Engineer: The target is a RusA family crossover junction endodeoxyribonuclease from Pseudomonadota. Where does our nanobody sit on it?

Target: MKSYEIVPMGKPRQTQRDKWAKRPAVLRYRAFKDECRLKKVVVPESAAHIIFVIPMPSSWSKQKRAEMAGKGHQQKPDLDNLHKALLDAVFEEDSHVFDHRVSKIWGATGKILIGEIVIGDIKP

Starting nanobody: QLQLVESGGGLVQAGGSMRLSCAASGSISLYIMGWHRQAPGKQRELVAAIIGSTTQYDDSVKGRFTISRDNTKNTVYLQMNSLKVEDTAVYYCARAKGIYDDEWYWGQGTQVTVSS

Co-folded model of the target and the binder:
């Protein structure tokens, strides 16, 4: 799997009261997309596993960090929003994407892991 | 708790320059840092924000103000050039409460007064 040192960010929900994205979430989303482009992130259009690694809180003890590392991240941001933000950063259109596995887990630092997967015999 | 302490404010003539500093008691490296300002009788407004190398400015200050950060010193700066009387306000340093939070921690503010 290829590793990118980029903190995963989700696409924020746009609201009628928030004209120009003075909210932290929108600033993060813009910065995330810029970083993906600068680091030349490559996302396979099909047969990929994408793992979003969310940085563990600094408030956690050493014991808690050791316990939680690699476990499923079960909080905001939502997995579908993370995936959407990544696709928006690398593709103009993503209707051709048909086979991605996506996961989000706790880790020591923020990163995105991307690898190709072998599709076995899939029959309708 | 996180503490944010602004410094560098004061009185300056129109057309002049001033640099604000904000020292944080904890890490800023993964967080959005911002400068807001509040003029008398007006709402607090975002002036500039930075995360990583990405910056954003309010249109009223674009080209005149520059936000920067030094993560090793946990410090954020606002370089203000070509100051106008309309820039007179209390300037507040802010950090997002968490990596994914929409709310801010605020400093106590520093007064900037621009005289004509």
């Amino acid at each position: 799997m290829k590793s990118y040192e980029i903190v995963p960010m989700g696409k924020p929900r746009q609201t009628q009261r928030d004209k120009w994205a003075k909210r932290p979430a929108v600033l993060r989303y813009r910065a995330f997309k810029d970083e993906c482009r600068l680091k030349k992130v490559v996302v396979p259009e099909s047969a990929a596993h994408i793992i979003f690694v969310i940085p563990m809180p600094s408030s956690w003890s050493k014991q808690k960090r050791a316990e939680m590392a690699g476990k499923g991240h079960q909080q905001k941001p939502d997995l579908d929003n993370l995936h959407k933000a990544l696709l928006d950063a690398v593709f103009e259109e993503d209707s051709h994407v048909f086979d991605h596995r996506v996961s989000k887990i706790w880790g020591a630092t923020g990163k995105i892991l991307i690898g190709e997967i072998v599709i076995g015999d899939i029959k309708p | 708790q996180l503490q944010l302490v602004e410094s560098g404010g004061g009185l300056v003539q129109a057309g002049g320059s001033m640099r604000l500093s904000c020292a944080a008691s904890g890490s800023i490296s993964l967080y959005i840092m911002g400068w807001h300002r509040q003029a008398p009788g007006k709402q607090r407004e975002l002036v500039a924000a930075i995360i990583g190398s990405t910056t954003q400015y309010d249109d009223s200050v674009k080209g005149r103000f520059t936000i920067s950060r030094d993560n090793t010193k946990n410090t954020v700066y606002l370089q203000m050039n070509s100051l106008k009387v309309e820039d007179t306000a209390v300037y507040y340093c802010a950090r997002a409460k968490g990596i994914y939070d929409d709310e801010w921690y605020w400093g106590q503010g520093t007064q900037v007064t621009v005289s004509s």

Analyst: Mainly along a helical stretch bearing target Lys22, Pro24, Leu27, Arg28, Arg30 and Ala31, which mixes positive charge with nonpolar surface. Nearby, target Pro8, Met9, Ile54, Pro55 and Pro77 form a hydrophobic patch. Every structure, gain, loss and tie here is a computational estimate, not a measurement. Numbering is sequential along each chain, with no antibody scheme, and residues are the binder's unless marked as the target's.

Engineer: The first round is I32Y/I99D/Y100W. Ile32 in CDR1 rests against target Pro24, Leu27 and Arg28. In CDR3, Ile99 touches target Pro55 and makes a backbone hydrogen bond to target Arg28, while Tyr100 bonds to the target's Pro8 backbone and lies against its Met9, Ile54 and Pro77. How does binding compare with the start?

Analyst: It is predicted to be far worse, so the start remains our working design. No reliable pose emerges. Crowding from larger rings or a charge beside nonpolar surface could be responsible.

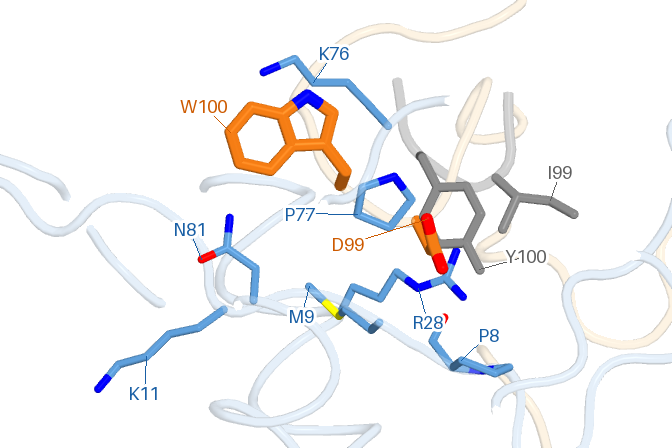
Y100W and I99D near target Pro8, Met9 and Arg28, with old side chains gray, new ones orange and target residues blue. The close-ups each come from a single predicted structure, whose polar contacts are dashed; the text counts only contacts that most of the models share.

Engineer: Is D58Q/Y100L/D101Q bad news for binding? Asp58 forms a salt bridge with target Lys22, Tyr100 covers the hydrophobic patch, and Asp101 has a backbone hydrogen bond to target Arg28.

Analyst: Yes, predicted binding suffers badly, and the binder's placement is uncertain. Removing two acids may suit this positive site poorly, and leucine cannot supply tyrosine's side-chain hydrogen bond.

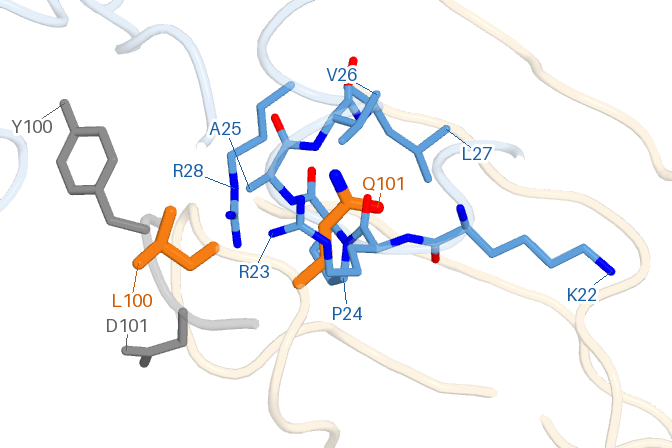
Y100L and D101Q laid onto the earlier pose, near target Lys22, Pro24 and Arg28.

Engineer: Would Q56Y/Y100F/D101Y tighten or loosen the grip? Besides those two CDR3 residues, it replaces Gln56, which leans on target Leu27 and Arg30.

Analyst: Loosen it greatly, by prediction, with no dependable pose. Phenylalanine keeps the ring but lacks the hydroxyl for bonding to target Pro8, though either new tyrosine could also be at fault.

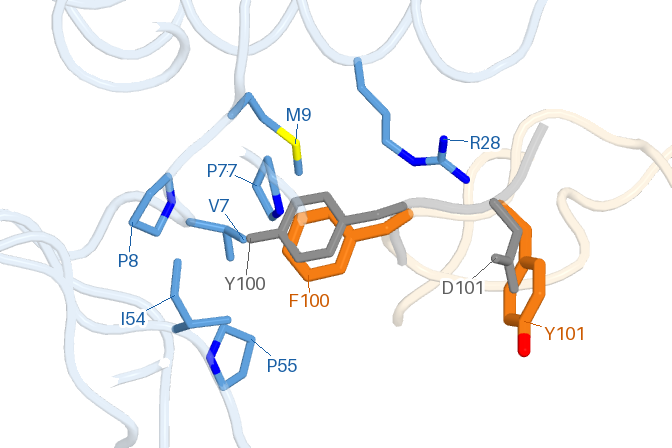
Y100F and D101Y near target Pro8, Met9 and Arg28.

Engineer: Assuming I32F/Y100I were built, would it beat the working design? Ile32 sits on the target's helical stretch and Tyr100 on the patch.

Analyst: Probably not; it is expected to fall far short. The contacts are unresolved, but reshaping both side chains may spoil the fit in two places at once.

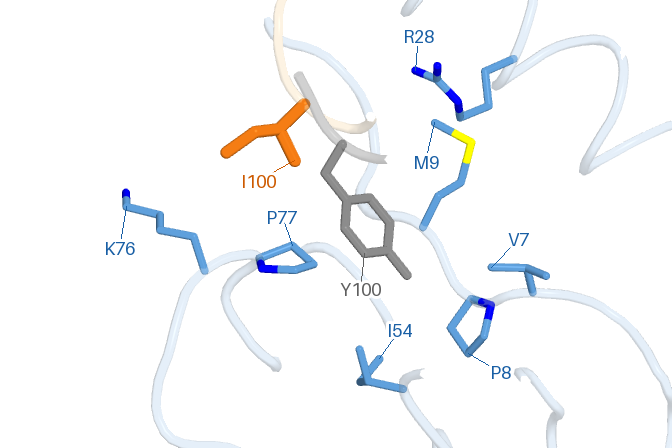
Y100I near target Pro8, Met9, Ile54 and Pro77.

Engineer: Leu30 only grazes target Val7, and Gln56 lies against target Leu27 and Arg30. Following L30G/Q56G, how does binding compare?

Analyst: It is computed to be comparable, and the working design stays. Gly30 has no lasting contact, while Gly56 brushes target Trp20, Leu27 and Arg30. Since glycine removes the side chain altogether, neither original seems to contribute much here.

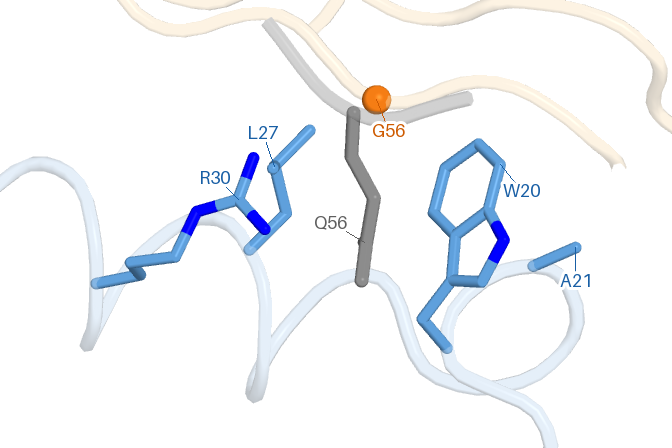
Q56G near target Trp20, Ala21, Leu27 and Arg30.

Engineer: Is T54W/Y100M/D102M bad news? Thr54 touches target Ala31, Tyr100 occupies the patch, and Asp102 hydrogen-bonds to the backbone of target Ala25.

Analyst: Yes, modelled binding drops sharply, without a trustworthy pose. Tryptophan may be too bulky for threonine's place, and the methionines are poor substitutes for hydrogen-bonding side chains.

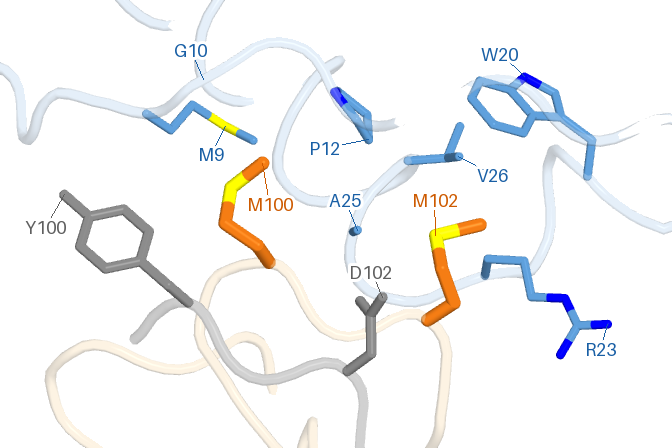
Y100M and D102M near target Met9, Arg23 and Ala25.

Engineer: Would T54S/Y100T tighten or loosen the grip? It shrinks the residues facing target Ala31 and the patch.

Analyst: Loosen it, the prediction says. Ser54 scarcely reaches target Ala31, and Thr100 only skims target Arg28. The binder shifts, bringing framework Gln43, Glu45 and Leu46 onto target Trp20, while Ile99 leaves target Pro55. Those new contacts apparently cannot make up for vacating the patch.

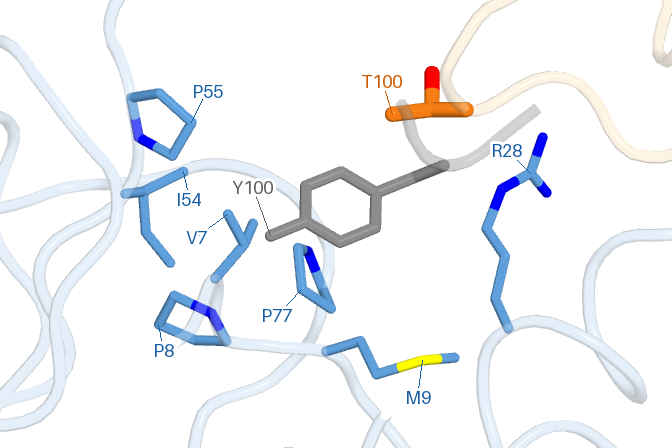
Y100T near target Pro8, Met9, Arg28 and Pro55.

Engineer: If I32L/Y100M were built, would it beat the working design? Ile32 meets target Pro24, Leu27 and Arg28, and Tyr100 bonds to target Pro8.

Analyst: Probably not; its computed binding is weaker. Leu32 keeps target Pro24 and Leu27 but loses the arginine, and Met100 makes only glancing contact with target Pro8, Arg28 and Ile54. Asp102 picks up target Arg23, and Trp104 target Leu27. Hydrophobicity alone seems insufficient at binder position 100, although I32L may share the blame.

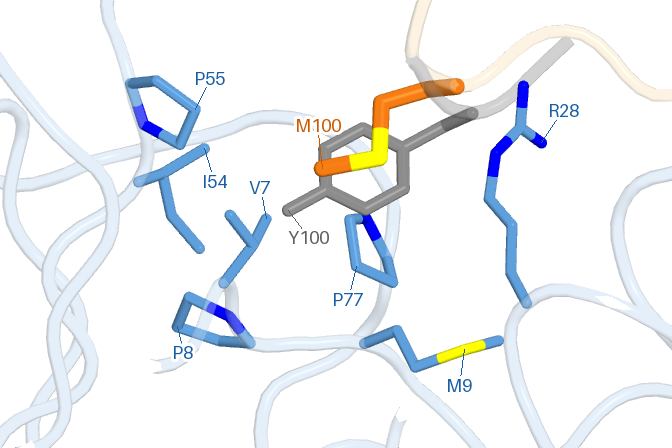
Y100M near target Pro8, Arg28 and Ile54.

Engineer: Ile51 lightly touches target Met9, Leu27, Arg28 and Ala31. Gly98 has a backbone hydrogen bond to target Arg28, and Asp102 bonds to target Ala25. How does I51D/G98A/D102L compare?

Analyst: It is predicted to bind far worse, with no clear placement. Aspartate may be costly to bury beside nonpolar residues, and the other mutations could disturb CDR3's shape and bonding.

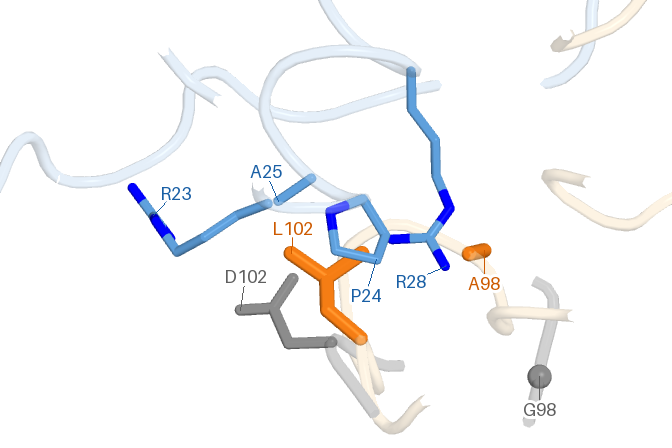
D102L and G98A laid onto the earlier pose, near target Ala25 and Arg28.

Engineer: Is A49I/Y100E bad news? Ala49 just reaches target Leu27, and Tyr100 lies on the patch.

Analyst: Yes, expected binding falls steeply. There is no firm pose to inspect, but a carboxylate is a plausible mismatch for a patch of methionine, isoleucine and proline.

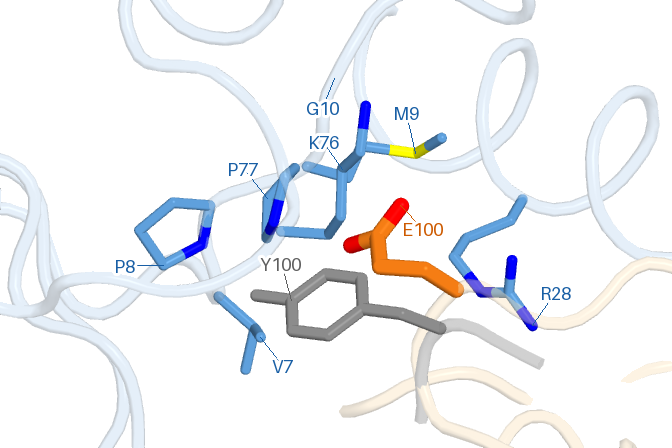
Y100E near target Pro8, Met9 and Pro77.

Engineer: Would G52L/T55M tighten or loosen the grip? In CDR2, Gly52 has no stable contact, and Thr55 makes a backbone hydrogen bond to target Arg30.

Analyst: Tighten it, by prediction, and this becomes the working design. Leu52 settles against target Glu35, and Ile51 against target Met9. Met55 loses the backbone bond and merely brushes target Leu27. Added packing where glycine offered none is a likely explanation, though the mutations aren't separated.

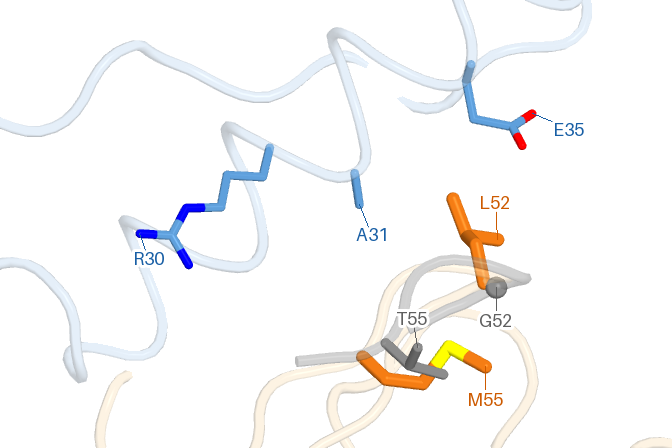
T55M and G52L near target Arg30, Ala31 and Glu35.

Engineer: Thr54 now touches target Ala31 and hydrogen-bonds to target Asp34, while Gln56 bonds to the backbone of target Ala21. Assuming T54S/Q56N were built, would it beat this design?

Analyst: Probably not; it is modelled as far weaker, in a different pose. Ser54 bonds to target Glu35 and touches target Lys39, while Asn56 lies against target Leu38 and bonds to its backbone. Even conservative trimming may disrupt the contacts that hold CDR2 in register.

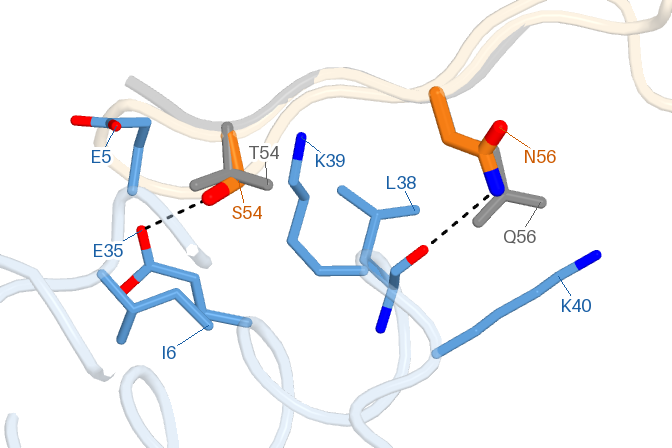
T54S and Q56N near target Glu35, Leu38 and Lys39, with the old binder laid onto the new pose.

Engineer: Asp101 has its backbone bond to target Arg28. Asp102 now forms a salt bridge with that arginine and touches target Pro24. Following D101Q/D102M, how does binding compare?

Analyst: It is predicted to be worse. Gln101 keeps the backbone bond and Gly98 gains one to the same arginine, but Met102 hardly touches either former partner, and Ile51 loses its packing against target Met9. The missing salt bridge looks the likeliest cause.

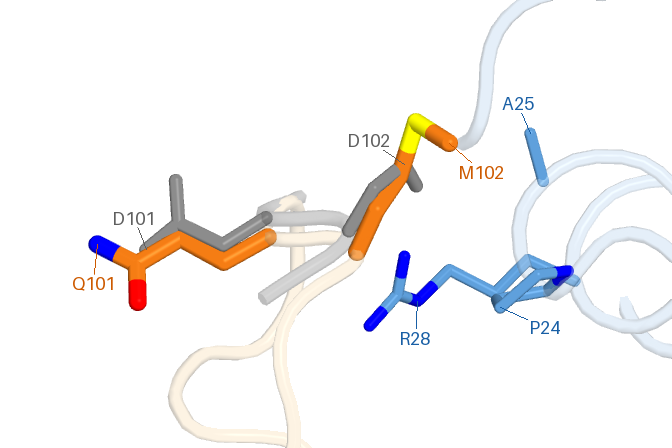
D102M and D101Q near target Pro24, Ala25 and Arg28.

Engineer: Is Y31A/D101L bad news? Tyr31 makes no consistent target contact, and Asp101 holds target Arg28 through a backbone bond.

Analyst: Yes, computed binding suffers heavily, and no convincing pose appears. The contacts don't explain so large a loss; these side chains might support the binder's loop shapes.

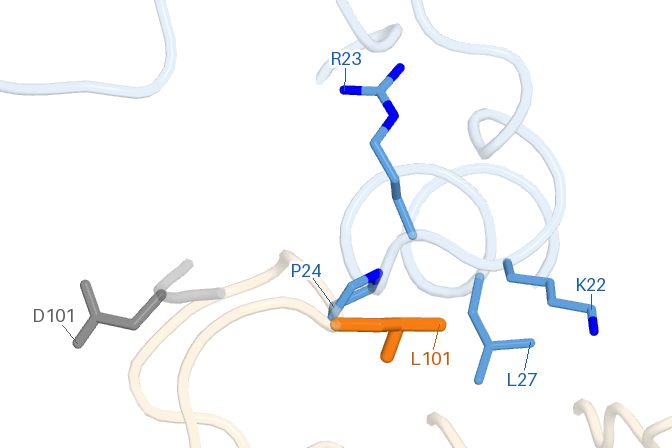
D101L laid onto the earlier pose, near target Lys22, Pro24 and Leu27.

Engineer: Would T54V/D58I/Y100Q tighten or loosen the grip? Thr54 bonds to target Asp34, Asp58 pairs with target Lys22, and Tyr100 now adds a backbone bond to target Arg28 to its patch contacts.

Analyst: Loosen it severely, in the prediction, leaving the pose uncertain. Valine and isoleucine cannot make those polar side-chain interactions, and glutamine lacks a ring, so several losses may add up.

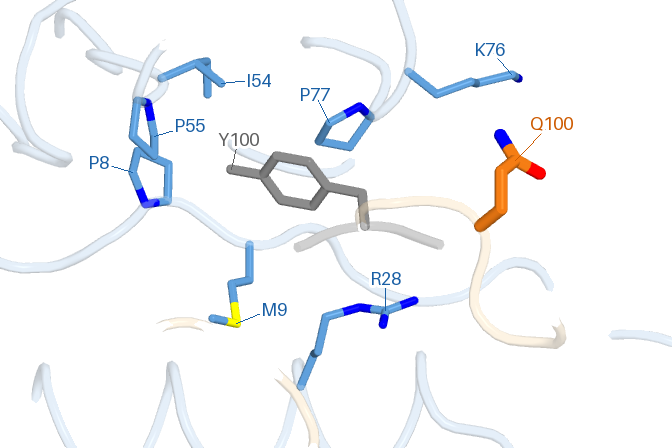
Y100Q laid onto the earlier pose, near target Pro8, Met9 and Ile54.

Engineer: If I32A/Y100F/D101T were built, would it win? Ile32 still meets target Pro24, Leu27 and Arg28, Tyr100 the patch, and Asp101 target Arg28.

Analyst: Probably not; predicted binding falls far short, with no settled pose. Alanine offers less packing surface and phenylalanine again lacks the hydroxyl, but neither can be singled out from D101T.

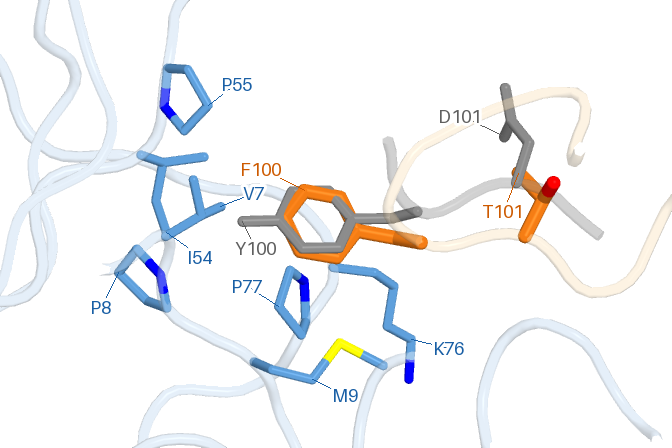
Y100F and D101T near target Pro8, Met9 and Pro77.

Engineer: How does M55H/I99V/Y100N compare? Met55 grazes target Leu27, Ile99 has a backbone bond to target Arg28, and Tyr100 spans the patch.

Analyst: It is expected to bind far worse, and cannot be placed reliably. Asparagine can form hydrogen bonds, but probably lacks tyrosine's reach and packing surface.

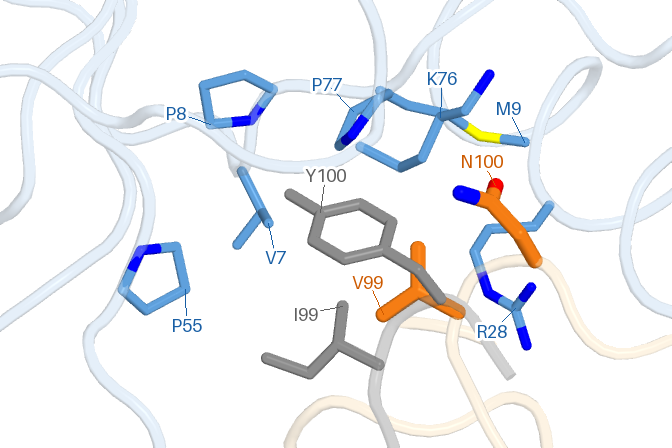
Y100N and I99V near target Pro8, Met9 and Arg28.

Engineer: Is I51L/A96L/E103D bad news? Ile51 rests on target Met9 and Leu27, while Ala96 and Glu103 have no persistent target contact.

Analyst: No, good news: predicted binding rises greatly, and this becomes the working design. Leu51 fits against target Leu27, Arg28 and Ala31, Leu96 reaches target Pro24, and Asp103 has no steady partner. Thr54 gains target Leu27 and Met55 a backbone bond to target Arg30, while Ile32 loses packing against target Arg28, and Asp102 against target Pro24. Better nonpolar coverage of the helix may explain the gain, though no single mutation can take credit.

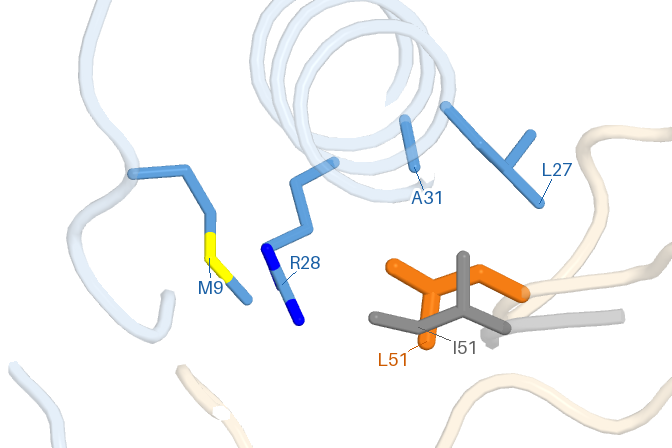
I51L near target Met9, Leu27, Arg28 and Ala31.

Engineer: Would L51I/D101S/D102K tighten or loosen the grip? Leu51 sits on that helix, and target Arg28 has both a backbone bond from Asp101 and a salt bridge with Asp102.

Analyst: Loosen it greatly, as modelled, with no credible pose. Lysine would put a positive charge by the arginine, so repulsion is plausible. The effect of restoring Ile51 isn't isolated.

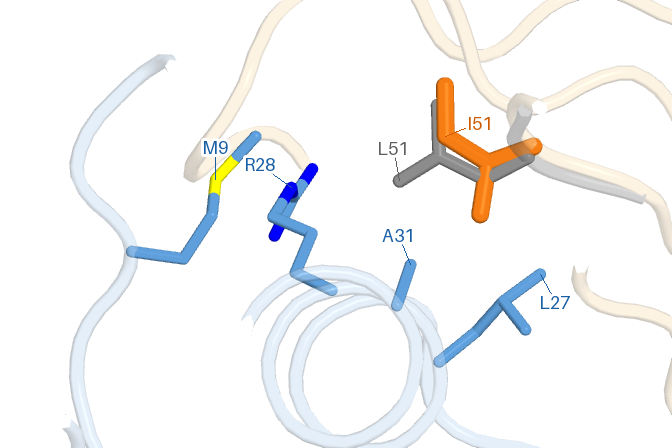
L51I laid onto the earlier pose, near target Leu27, Arg28 and Ala31.

Engineer: Which design comes out best overall?

Analyst: The one carrying G52L/T55M and I51L/A96L/E103D. It is predicted to bind far better than the start, with a confidently modelled interface.

Final nanobody: QLQLVESGGGLVQAGGSMRLSCAASGSISLYIMGWHRQAPGKQRELVAAILLSTMQYDDSVKGRFTISRDNTKNTVYLQMNSLKVEDTAVYYCARLKGIYDDDWYWGQGTQVTVSS

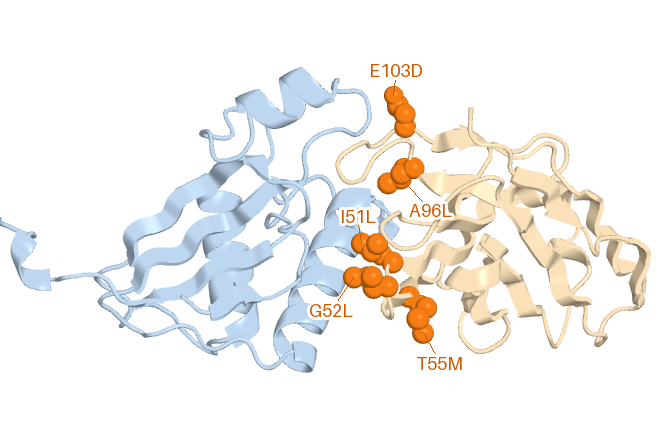
The final complex, with the target pale blue, the binder pale orange and side chains that differ from the start as orange spheres.

Engineer: So what does this target want from a binder?

Analyst: The predictions favor Tyr100, with its ring against target Met9, Ile54 and Pro77 and a hydrogen bond to the target's Pro8 backbone. Every variant replacing it fares worse, although none changes it alone. They also favor aliphatic side chains along the helical stretch: Ile32 and Leu96 at target Pro24, Leu51 at target Leu27 and Ala31, and Leu52 at target Glu35.

Around that packing, they favor acids at binder positions 58 and 102 for target Lys22 and Arg28, Thr54 bonding to target Asp34, and a CDR3 shape that preserves the backbone bonds from Ile99 and Asp101 to target Arg28. Gln56 reaches the backbone of target Ala21, though glycine is tolerated there in the starting design. They disfavor combinations that remove those acids, put charge against nonpolar surface, bring large rings to binder positions 32 or 54, or shorten Thr54 and Gln56 together.